The binding site considered here, on ketohydroxyglutarate aldolase from Cyanobacteriota, mixes acidic and basic side chains with aliphatic ones across helices and a strand. An antibody Fv must cover the nonpolar groups while finding partners for the charges and backbone groups that it shields from water.

Target sequence: MSKVNLSISVDENHMNKILEVADNLHSAGMNVQQVLDKLGILTGSCDLDKVETLSRVEGVSHVELSREYQLEPPESDIQ

Starting Fv: VH: QITLKESGPTLVKPTQTLTLTCTFSGFSVSTSGVDNSWIRQPPGKALEWLALILAGGAKINNPSLKSRLTVTKDTSKNQVVLTMTNMDPVDTATYYCARYGGGIGFDYWGQGTLVTVSS VL: DIQMTQSPSSLSTSVGDRVTITCRASQGIIDDLAWYQQKPGKAPKLLIYEASTLHSGVASRFSGSGSGTDFTFTISSLQPEDVATYFCQQGFTTPYTFGQGTKLEIK

Predicted structure:
């Protein structure tokens, strides 16, 4: 299963409960790696097929995937 | 009243695995809202945060040590357990367990246990 | 990682004097800074959180201020029981990091 890196933004009503949101994201399949509680941001990784489930966790306002899927060797030359 | 107490070996040889246990008194670790951390202090040096385990079981490790650390919660024994692999003399420190109060910081600490890593 | 740098590393002063210790973060942490007291052979004790909020049961001679990167801890009138090492800690992001400490002595 492919792993992706992601950032989760927590809505305003859950900013003071960010560790609770982190636990719920963990239960939904996220490996939480970093908490920025004053910014309402959680970062980490998950299997790609968990991204939609994570977006539905209470307190989540936005899910952003990292463009660094970890650069894999390209199959074709970009020129 | 809440108290935390660290237990485990005081002397470990290089390359061995350290296992430390934090035992809670005055409340159950199955109680919602219990977040715990392990923090160490080498003699005469700054404290270093090792890991956080949240009430629901999420774990956040210090990335400088993440491949060596495992933190688990044992609700039947009212304990949190730290496992740290491949110990080295530079890991000699007093190890603390502490409760994390979120925006409040680390508001309850155990007494600490000195772990010496020496041949 | 956010580095926390304290100044001074040690301080020797008299009972009744005002003590000031500073802590600088390597990047902005808003006000997510705590101050701890650690007496020899003891675990740290939380004194101040969110830069300026006094923890429950802490004497009013202790105070804190600052935001962003520059923070100050003050003891308004030093008492004999305040001999300890004091250090700051940022809680803005993991890994949480601590200052190296300031050893306070009475001359």
């Amino acid at each position: 299963m492919s792993k992706v890196n992601l950032s989760i933004s927590v809505d305003e009503n859950h900013m003071n409960k960010i560790l609770e949101v982190a636990d719920n994201l963990h239960s939904a399949g996220m490996n939480v790696q970093q908490v920025l509680d004053k910014l309402g941001i959680l970062t980490g990784s998950c299997d790609l097929d968990k991204v939609e489930t994570l977006s539905r966790v209470e307190g989540v306002s936005h899910v952003e995937l990292s463009r660094e899927y970890q650069l894999e060797p390209p199959e074709s030359d970009i020129q | 009243q809440i108290t935390l107490k660290e237990s485990g070996p005081t002397l470990v040889k290089p390359t061995q695995t350290l296992t430390l246990t934090c035992t809670f008194s005055g409340f159950s670790v199955s109680t919602s809202g219990v977040d715990n951390s392990w923090i160490r202090q080498p003699p005469g040096k700054a404290l270093e945060w090792l890991a956080l385990i949240l009430a629901g079981g999420a774990k956040i490790n210090n990335p400088s040590l993440k491949s060596r650390l495992t933190v688990t919660k044992d609700t039947s024994k009212n304990q949190v357990v730290l496992t740290m692999t491949n110990m080295d003399p530079v890991d000699t420190a007093t190890y603390y367990c502490a409760r994390y109060g979120g925006g409040i910081g680390f508001d309850y600490w155990g007494q600490g246990t000195l772990v010496t890593v020496s041949s | 990682d956010i580095q926390m740098t304290q100044s001074p590393s040690s301080l020797s002063t008299s009972v009744g004097d005002r003590v000031t210790i500073t802590c600088r973060a390597s990047q902005g942490i808003i006000d997510d800074l705590a101050w701890y007291q650690q007496k020899p052979g003891k675990a740290p004790k939380l004194l101040i959180y969110e830069a300026s909020t006094l923890h429950s049961g802490v004497a009013s001679r202790f105070s804190g201020s600052g935001s962003g990167t520059d923070f100050t801890f003050t003891i308004s009138s030093l008492q004999p029981e305040d001999v300890a090492t004091y250090f700051c800690q940022q809680g803005f992001t993991t890994p949480y990091t601590f200052g190296q400490g300031t050893k306070l002595e009475i001359k």

All structures and effects described here are computational predictions, assessed at the interface, and none is a measurement. Numbering is sequential along each chain, and residues not marked heavy-chain or light-chain belong to the target. Each variant is built on the best design so far, called the reference.

In the starting model, the backbone of heavy-chain residues 55 to 58, in CDR-H2, hydrogen-bonds to Asp23, while heavy-chain Leu54 lies against Leu19, Ala22 and Asp23. Light-chain Thr93 and Thr94 hydrogen-bond to the strand at Gln34 and Val35, and light-chain Asp31 and Glu50 form salt bridges with Lys38. Like charges also meet, with heavy-chain Asp35 near Asp23 and light-chain Asp32 near Asp37.

With heavy-chain glycine 56 changed to aspartate, affinity is estimated to be far lower than that of the reference. The glycine backbone bonds to Asp23, whereas the variant cannot be placed reliably on the target. A carboxylate here plausibly repels Asp23, and any side chain may restrict the loop's shape.

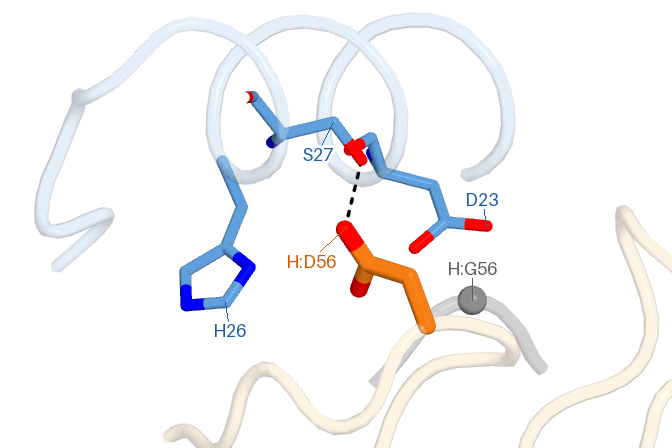
Heavy-chain glycine 56 to aspartate, with the old residue in gray, the new side chain in orange and target Asp23, His26 and Ser27 in blue. Only one of the repeated predictions is pictured each time, with dashes for its possible hydrogen bonds; the text counts only contacts that most of the models share.

The complex bearing heavy-chain alanine 58 to leucine, light-chain isoleucine 30 to serine and light-chain threonine 93 to proline is likely much looser than the reference. The original residues engage, respectively, Asp23 and His26, Lys38, and the strand at Gln34 and Val35. All these regions are altered at once and no dependable binding geometry emerges, so the cause cannot be assigned.

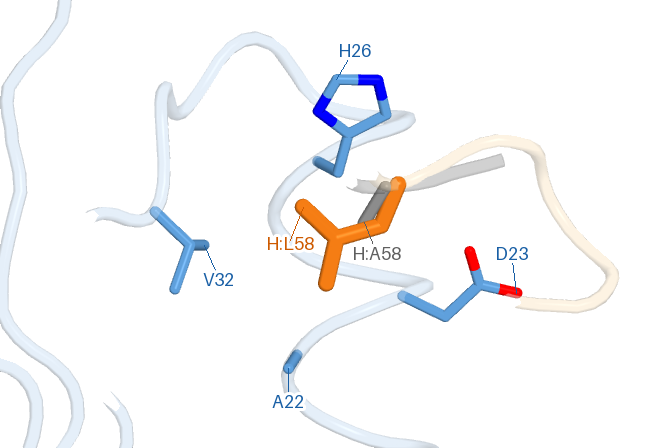
Heavy-chain alanine 58 to leucine, with target Ala22, Asp23, His26 and Val32.

For the variant combining heavy-chain serine 30 to asparagine, light-chain threonine 93 to valine and light-chain proline 95 to serine, predicted affinity rises. Light-chain Val93 exchanges threonine's hydrogen bonds for packing against Gln34 and Leu36, while the other substituted positions make no persistent contact before or after. Elsewhere, heavy-chain Ser32 gains packing with Glu20 and heavy-chain Ile60 with Gln33. Heavy-chain Asp35 is no longer close to Asp23, and heavy-chain Tyr100 leaves Leu19. The benefit may therefore come from a broader resettling of the interface. This variant becomes the reference.

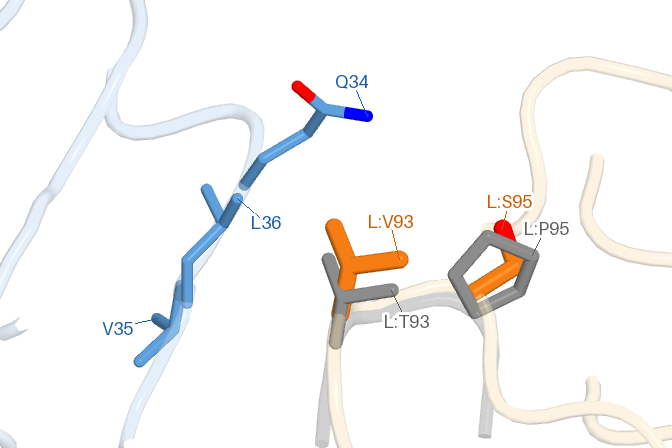
Light-chain threonine 93 to valine and proline 95 to serine, with target Gln34, Val35 and Leu36.

With heavy-chain leucine 54 to valine, alanine 55 to leucine and isoleucine 60 to tryptophan, modelled affinity probably sinks far below the reference. These positions ordinarily cover Leu19, bond to Asp23 and rest against Val32 and Gln33. The variant's placement is uncertain, but shortening one side chain while enlarging the others may spoil the fit.

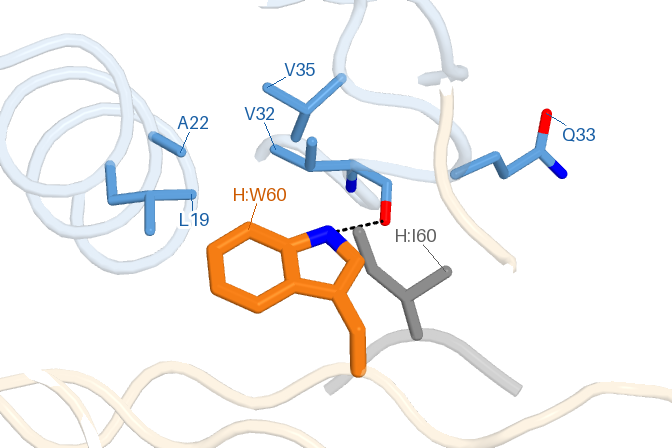
Heavy-chain isoleucine 60 to tryptophan, with target Leu19, Ala22, Val32, Gln33 and Val35.

If heavy-chain serine 32 is changed to glutamate, glycine 33 to leucine and alanine 58 to phenylalanine, the Fv is expected to bind much worse. In the reference, the serine hydrogen-bonds to Glu20, the glycine grazes Leu19 and Glu20, and the alanine fits against Asp23 and His26. No trustworthy complex is obtained; repulsion from Glu20 and crowding along the helix are both possible causes.

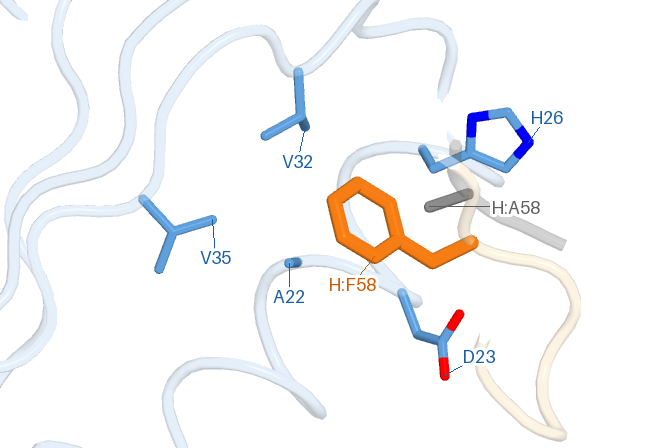
Heavy-chain alanine 58 to phenylalanine, with target Ala22, Asp23, His26, Val32 and Val35.

The affinity of the heavy-chain alanine 55 to serine variant is estimated to be lower than that of the reference. Alanine's backbone hydrogen bond to Asp23 gives way to a marginal contact. Heavy-chain Asp35 again approaches Asp23, and heavy-chain Ser32 loses its packing with Glu20. Added packing, of heavy-chain Leu54 with Ala22 and heavy-chain Tyr100 with Leu19, apparently does not compensate.

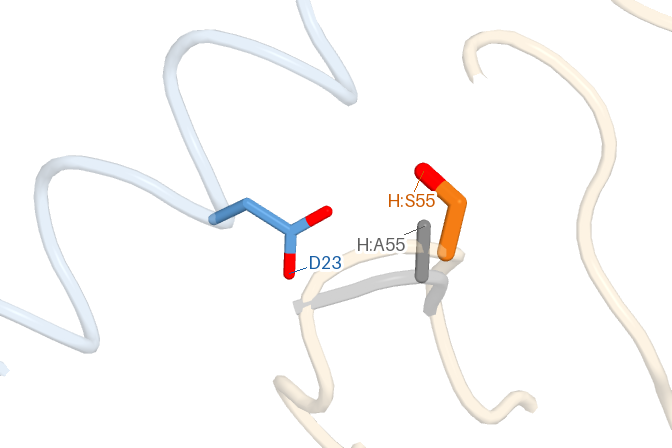
Heavy-chain alanine 55 to serine, with target Asp23.

The complex bearing heavy-chain glycine 33 to alanine, alanine 58 to isoleucine and isoleucine 60 to glutamate is predicted to be far looser than the reference. Its contacts cannot be established. A branched side chain may crowd the space that alanine occupies beside Asp23 and His26, and glutamate brings a charge to where isoleucine covers Val32 and Gln33.

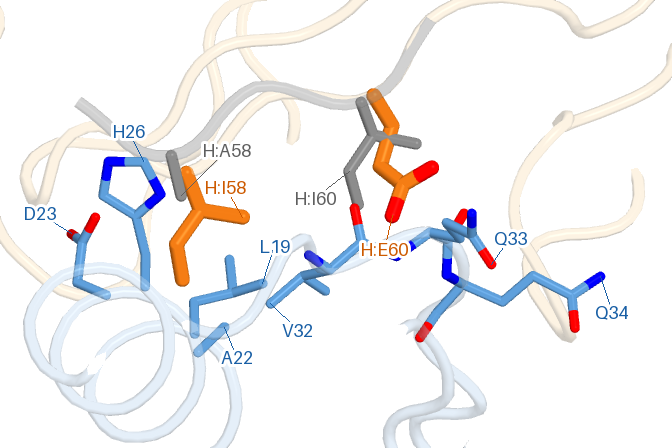
Heavy-chain alanine 58 to isoleucine and isoleucine 60 to glutamate, overlaid on the reference pose near target Asp23, His26, Val32 and Gln33.

For heavy-chain valine 34 to methionine, heavy-chain glycine 57 to leucine and light-chain phenylalanine 92 to tyrosine together, computed affinity stays about level. The methionine loses valine's faint contact with Leu19, the leucine keeps the backbone bond to Asp23, and the tyrosine retains Lys38 and Leu39 but not Leu36. Heavy-chain Asp35 moves near Asp23, and packing shifts from Glu20 to Leu19. The substitutions seem tolerated as a set, although opposing effects could cancel, and they are not carried forward.

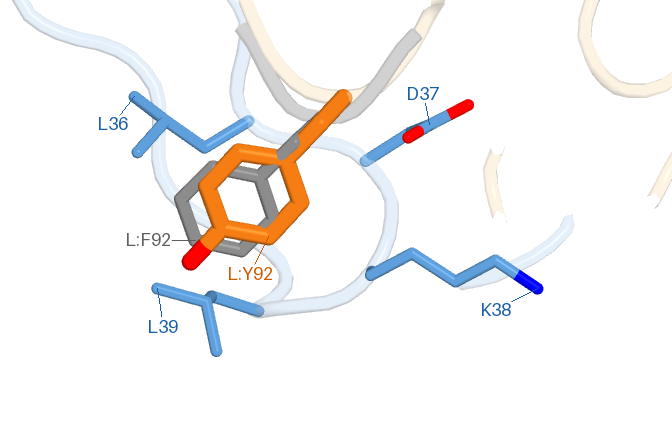
Light-chain phenylalanine 92 to tyrosine, with target Leu36, Asp37, Lys38 and Leu39.

With light-chain isoleucine 30 to serine alone, modelled affinity probably falls below the reference. Isoleucine brushes Lys38 and Leu39, whereas serine reaches only Lys38. Loss of nonpolar cover may contribute, though such light contacts explain the result poorly.

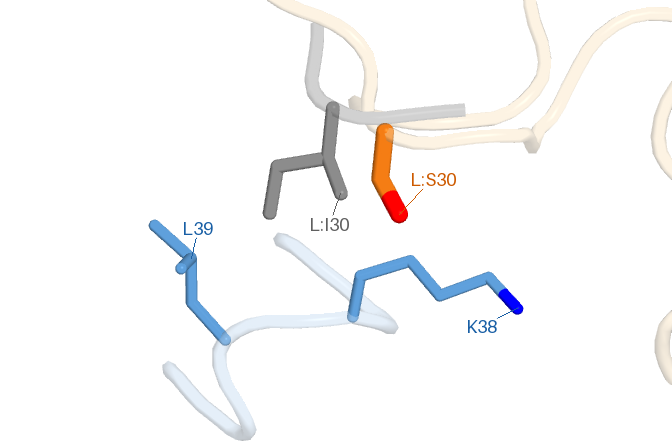
Light-chain isoleucine 30 to serine, with target Lys38 and Leu39.

If heavy-chain aspartate 35 is changed to arginine, alanine 55 to serine and glycine 101 to glutamate, the Fv is expected to bind better. Where aspartate only skims Leu19, arginine packs against it and forms a salt bridge with Asp37. The serine hydrogen-bonds to Asp23 in place of alanine's backbone bond, heavy-chain residue 101 has no lasting contact in either form, and heavy-chain Ser32 loses its packing with Glu20. Arginine, with its aliphatic stem and positive tip, is a plausible source of the gain, especially as the serine alone is unfavorable in the earlier background, but no variant isolates it. All three substitutions enter the reference.

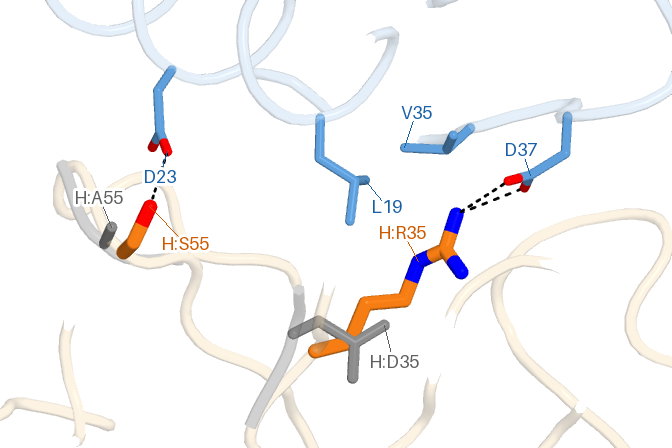
Heavy-chain aspartate 35 to arginine and alanine 55 to serine, with target Leu19, Asp23, Val35 and Asp37.

With heavy-chain serine 55 to asparagine, glycine 56 to aspartate and glycine 57 to alanine, affinity is estimated to be lower than that of the reference. The asparagine both bonds to and packs against Asp23. However, the aspartate makes no stable contact, the new alanine's backbone bonds to His26 instead of Asp23, and heavy-chain Ala58 also loses its bond to Asp23. Side-chain contact seems a poor replacement for the loop's backbone hold on this carboxylate.

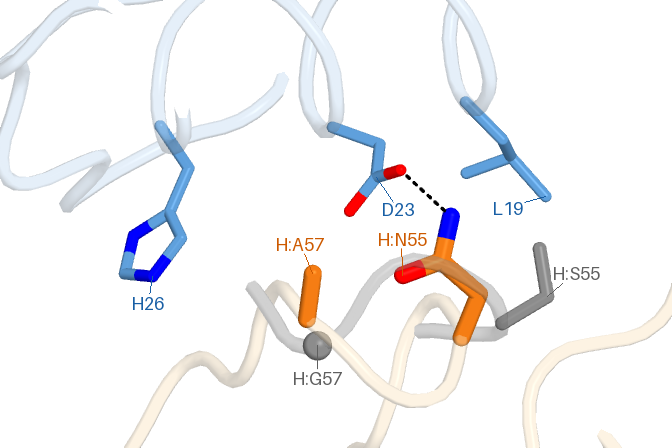
Heavy-chain serine 55 to asparagine and glycine 57 to alanine, with target Leu19, Asp23 and His26.

The complex bearing light-chain valine 93 to asparagine is predicted to be tighter than the reference. Valine packs against Gln34 and Leu36, while asparagine only lightly meets Gln34, Val35 and Leu36. The contacts do not explain the gain, but they suggest that valine's packing is dispensable. This variant becomes the reference.

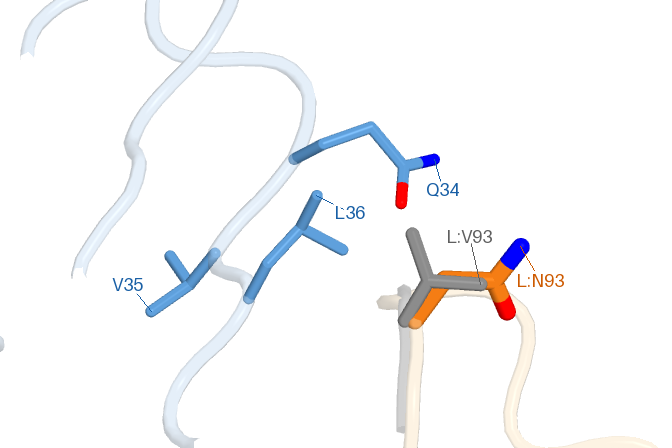
Light-chain valine 93 to asparagine, with target Gln34, Val35 and Leu36.

For heavy-chain leucine 54 to phenylalanine, heavy-chain isoleucine 60 to leucine and light-chain aspartate 32 to tryptophan together, predicted affinity falls sharply. The replaced residues lie against Leu19 and Asp23, Val32 and Gln33, and Lys38, respectively. The aromatic rings may be too large for these sites, although the model is too uncertain to show this.

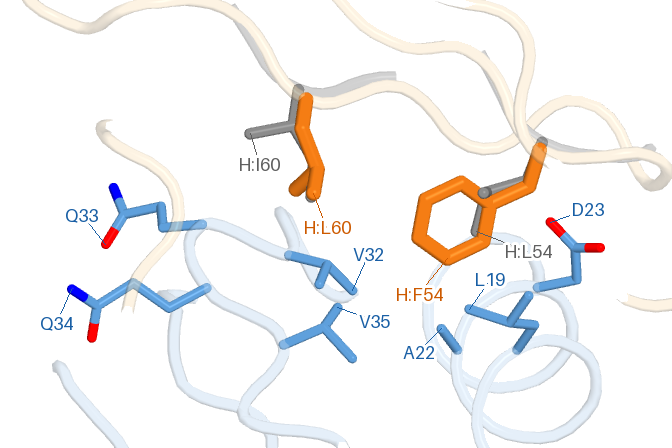
Heavy-chain isoleucine 60 to leucine and leucine 54 to phenylalanine, with target residues including Leu19, Asp23, Val32 and Gln33.

The computed affinity of the heavy-chain leucine 54 to lysine variant probably sinks far below the reference. Leucine contacts both Leu19 and Asp23, and although lysine could in principle pair with Asp23, no well-defined complex results. Together with the valine and phenylalanine combinations, this suggests that leucine's shape and nonpolar surface matter more here than a complementary charge.

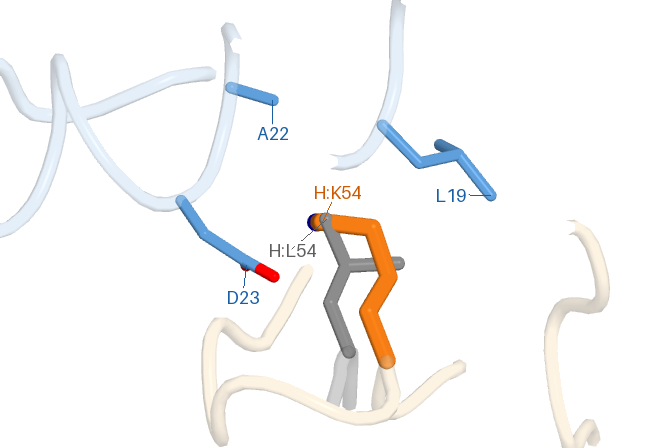
Heavy-chain leucine 54 to lysine, with target Leu19, Ala22 and Asp23.

If heavy-chain glycine 57 is changed to leucine, heavy-chain alanine 58 to proline and light-chain isoleucine 30 to glutamine, the Fv is expected to bind far worse. The glycine and alanine bond to Asp23 through their backbones and the isoleucine lies against Lys38, but the variant's contacts are unresolved. Since the same leucine is tolerated in an earlier combination, suspicion falls on proline, which has no amide hydrogen to donate, and on the loss of isoleucine.

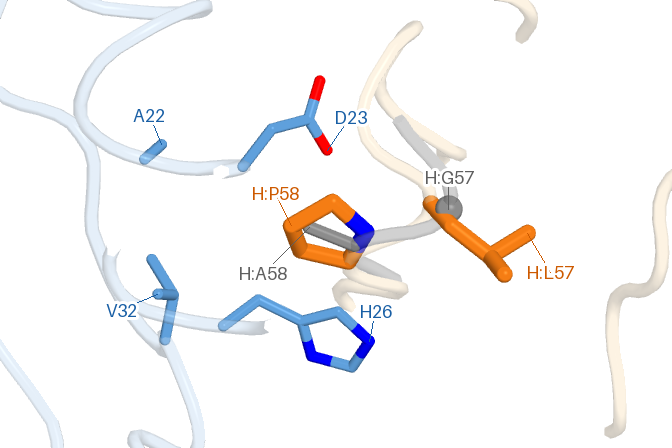
Heavy-chain alanine 58 to proline and glycine 57 to leucine, overlaid on the reference pose near target Ala22, Asp23, His26 and Val32.

The affinity of the heavy-chain glycine 56 to leucine variant is estimated to be far lower than that of the reference. Leucine keeps the backbone bond to Asp23 and adds packing there, and heavy-chain Ser55 gains a backbone bond to the same residue, so the contacts do not account for the loss. Because aspartate is also disfavored here, the loop may depend on a conformation that glycine adopts most easily.

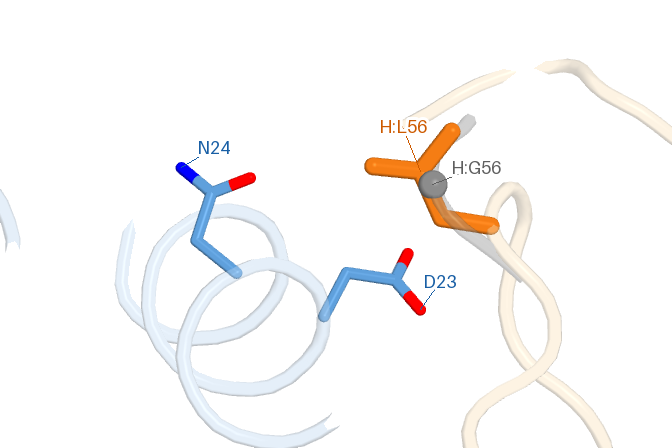
Heavy-chain glycine 56 to leucine, with target Asp23 and Asn24.

The modelled complex bearing heavy-chain serine 55 to asparagine, heavy-chain alanine 58 to methionine and light-chain phenylalanine 92 to methionine is likely much looser than the reference. The asparagine, like the serine in this reference, only grazes Asp23. Heavy-chain Met58 keeps alanine's contacts and adds Ala22 and Val32, but light-chain Met92 loses Leu39 and light-chain Ile30 no longer packs against Lys38. The light-chain losses may outweigh the added packing, or the larger residue may strain CDR-H2.

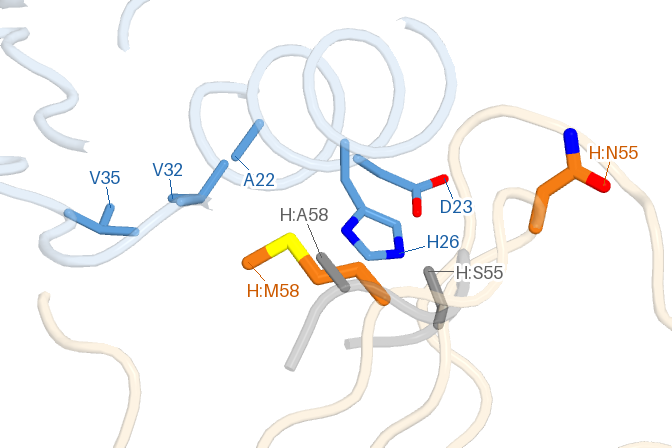
Heavy-chain alanine 58 to methionine and serine 55 to asparagine, with target Ala22, Asp23, His26, Val32 and Val35.

The best design overall is the reference established by light-chain valine 93 to asparagine. It differs from the start by heavy-chain Asn30, Arg35, Ser55 and Glu101 and light-chain Asn93 and Ser95. Its interface is modelled with confidence, and its predicted affinity is far higher than that of the starting Fv.

Final Fv: VH: QITLKESGPTLVKPTQTLTLTCTFSGFSVNTSGVRNSWIRQPPGKALEWLALILSGGAKINNPSLKSRLTVTKDTSKNQVVLTMTNMDPVDTATYYCARYEGGIGFDYWGQGTLVTVSS VL: DIQMTQSPSSLSTSVGDRVTITCRASQGIIDDLAWYQQKPGKAPKLLIYEASTLHSGVASRFSGSGSGTDFTFTISSLQPEDVATYFCQQGFNTSYTFGQGTKLEIK

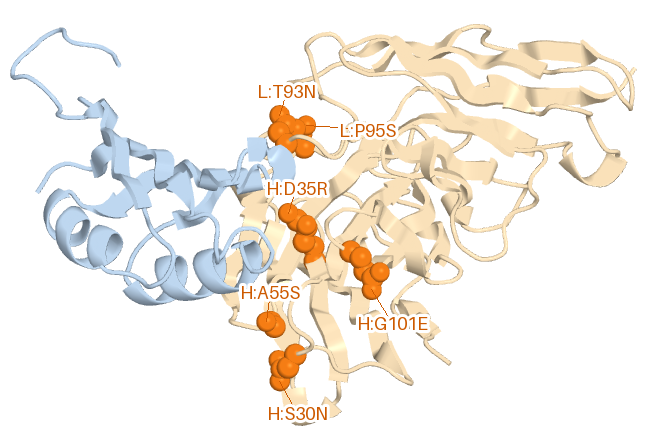
The final complex, with the target in pale blue, the Fv in pale orange and side chains that differ from the start as orange spheres.

The predictions favor a binder that holds Asp23 with the backbone of a compact CDR-H2, keeping glycine at heavy-chain 56 and probably alanine at heavy-chain 58, whose replacements all fare poorly but occur only in combinations. Heavy-chain 57 appears more permissive, and the effect of serine at heavy-chain 55 may depend on its background. Around this loop, the models favor leucine at heavy-chain 54 against Leu19, isoleucine at heavy-chain 60 against Val32 and Gln33, and a long cationic side chain at heavy-chain 35 that spans Leu19 and Asp37.

In the favored designs, acidic light-chain residues 31 and 50 pair with Lys38, while a nonpolar light-chain residue 30 and an aromatic light-chain residue 92 cover the surface around Lys38 and Leu39. Light-chain Thr94 hydrogen-bonds to the strand at Gln34 and Val35, with asparagine preferred to valine at light-chain 93. The predictions argue against a side chain at heavy-chain 56, lysine at heavy-chain 54, bulk or proline at heavy-chain 58, and serine at light-chain 30. They also caution against judging a substitution by added contacts alone, since extra packing around Asp23 can accompany a large loss of predicted affinity.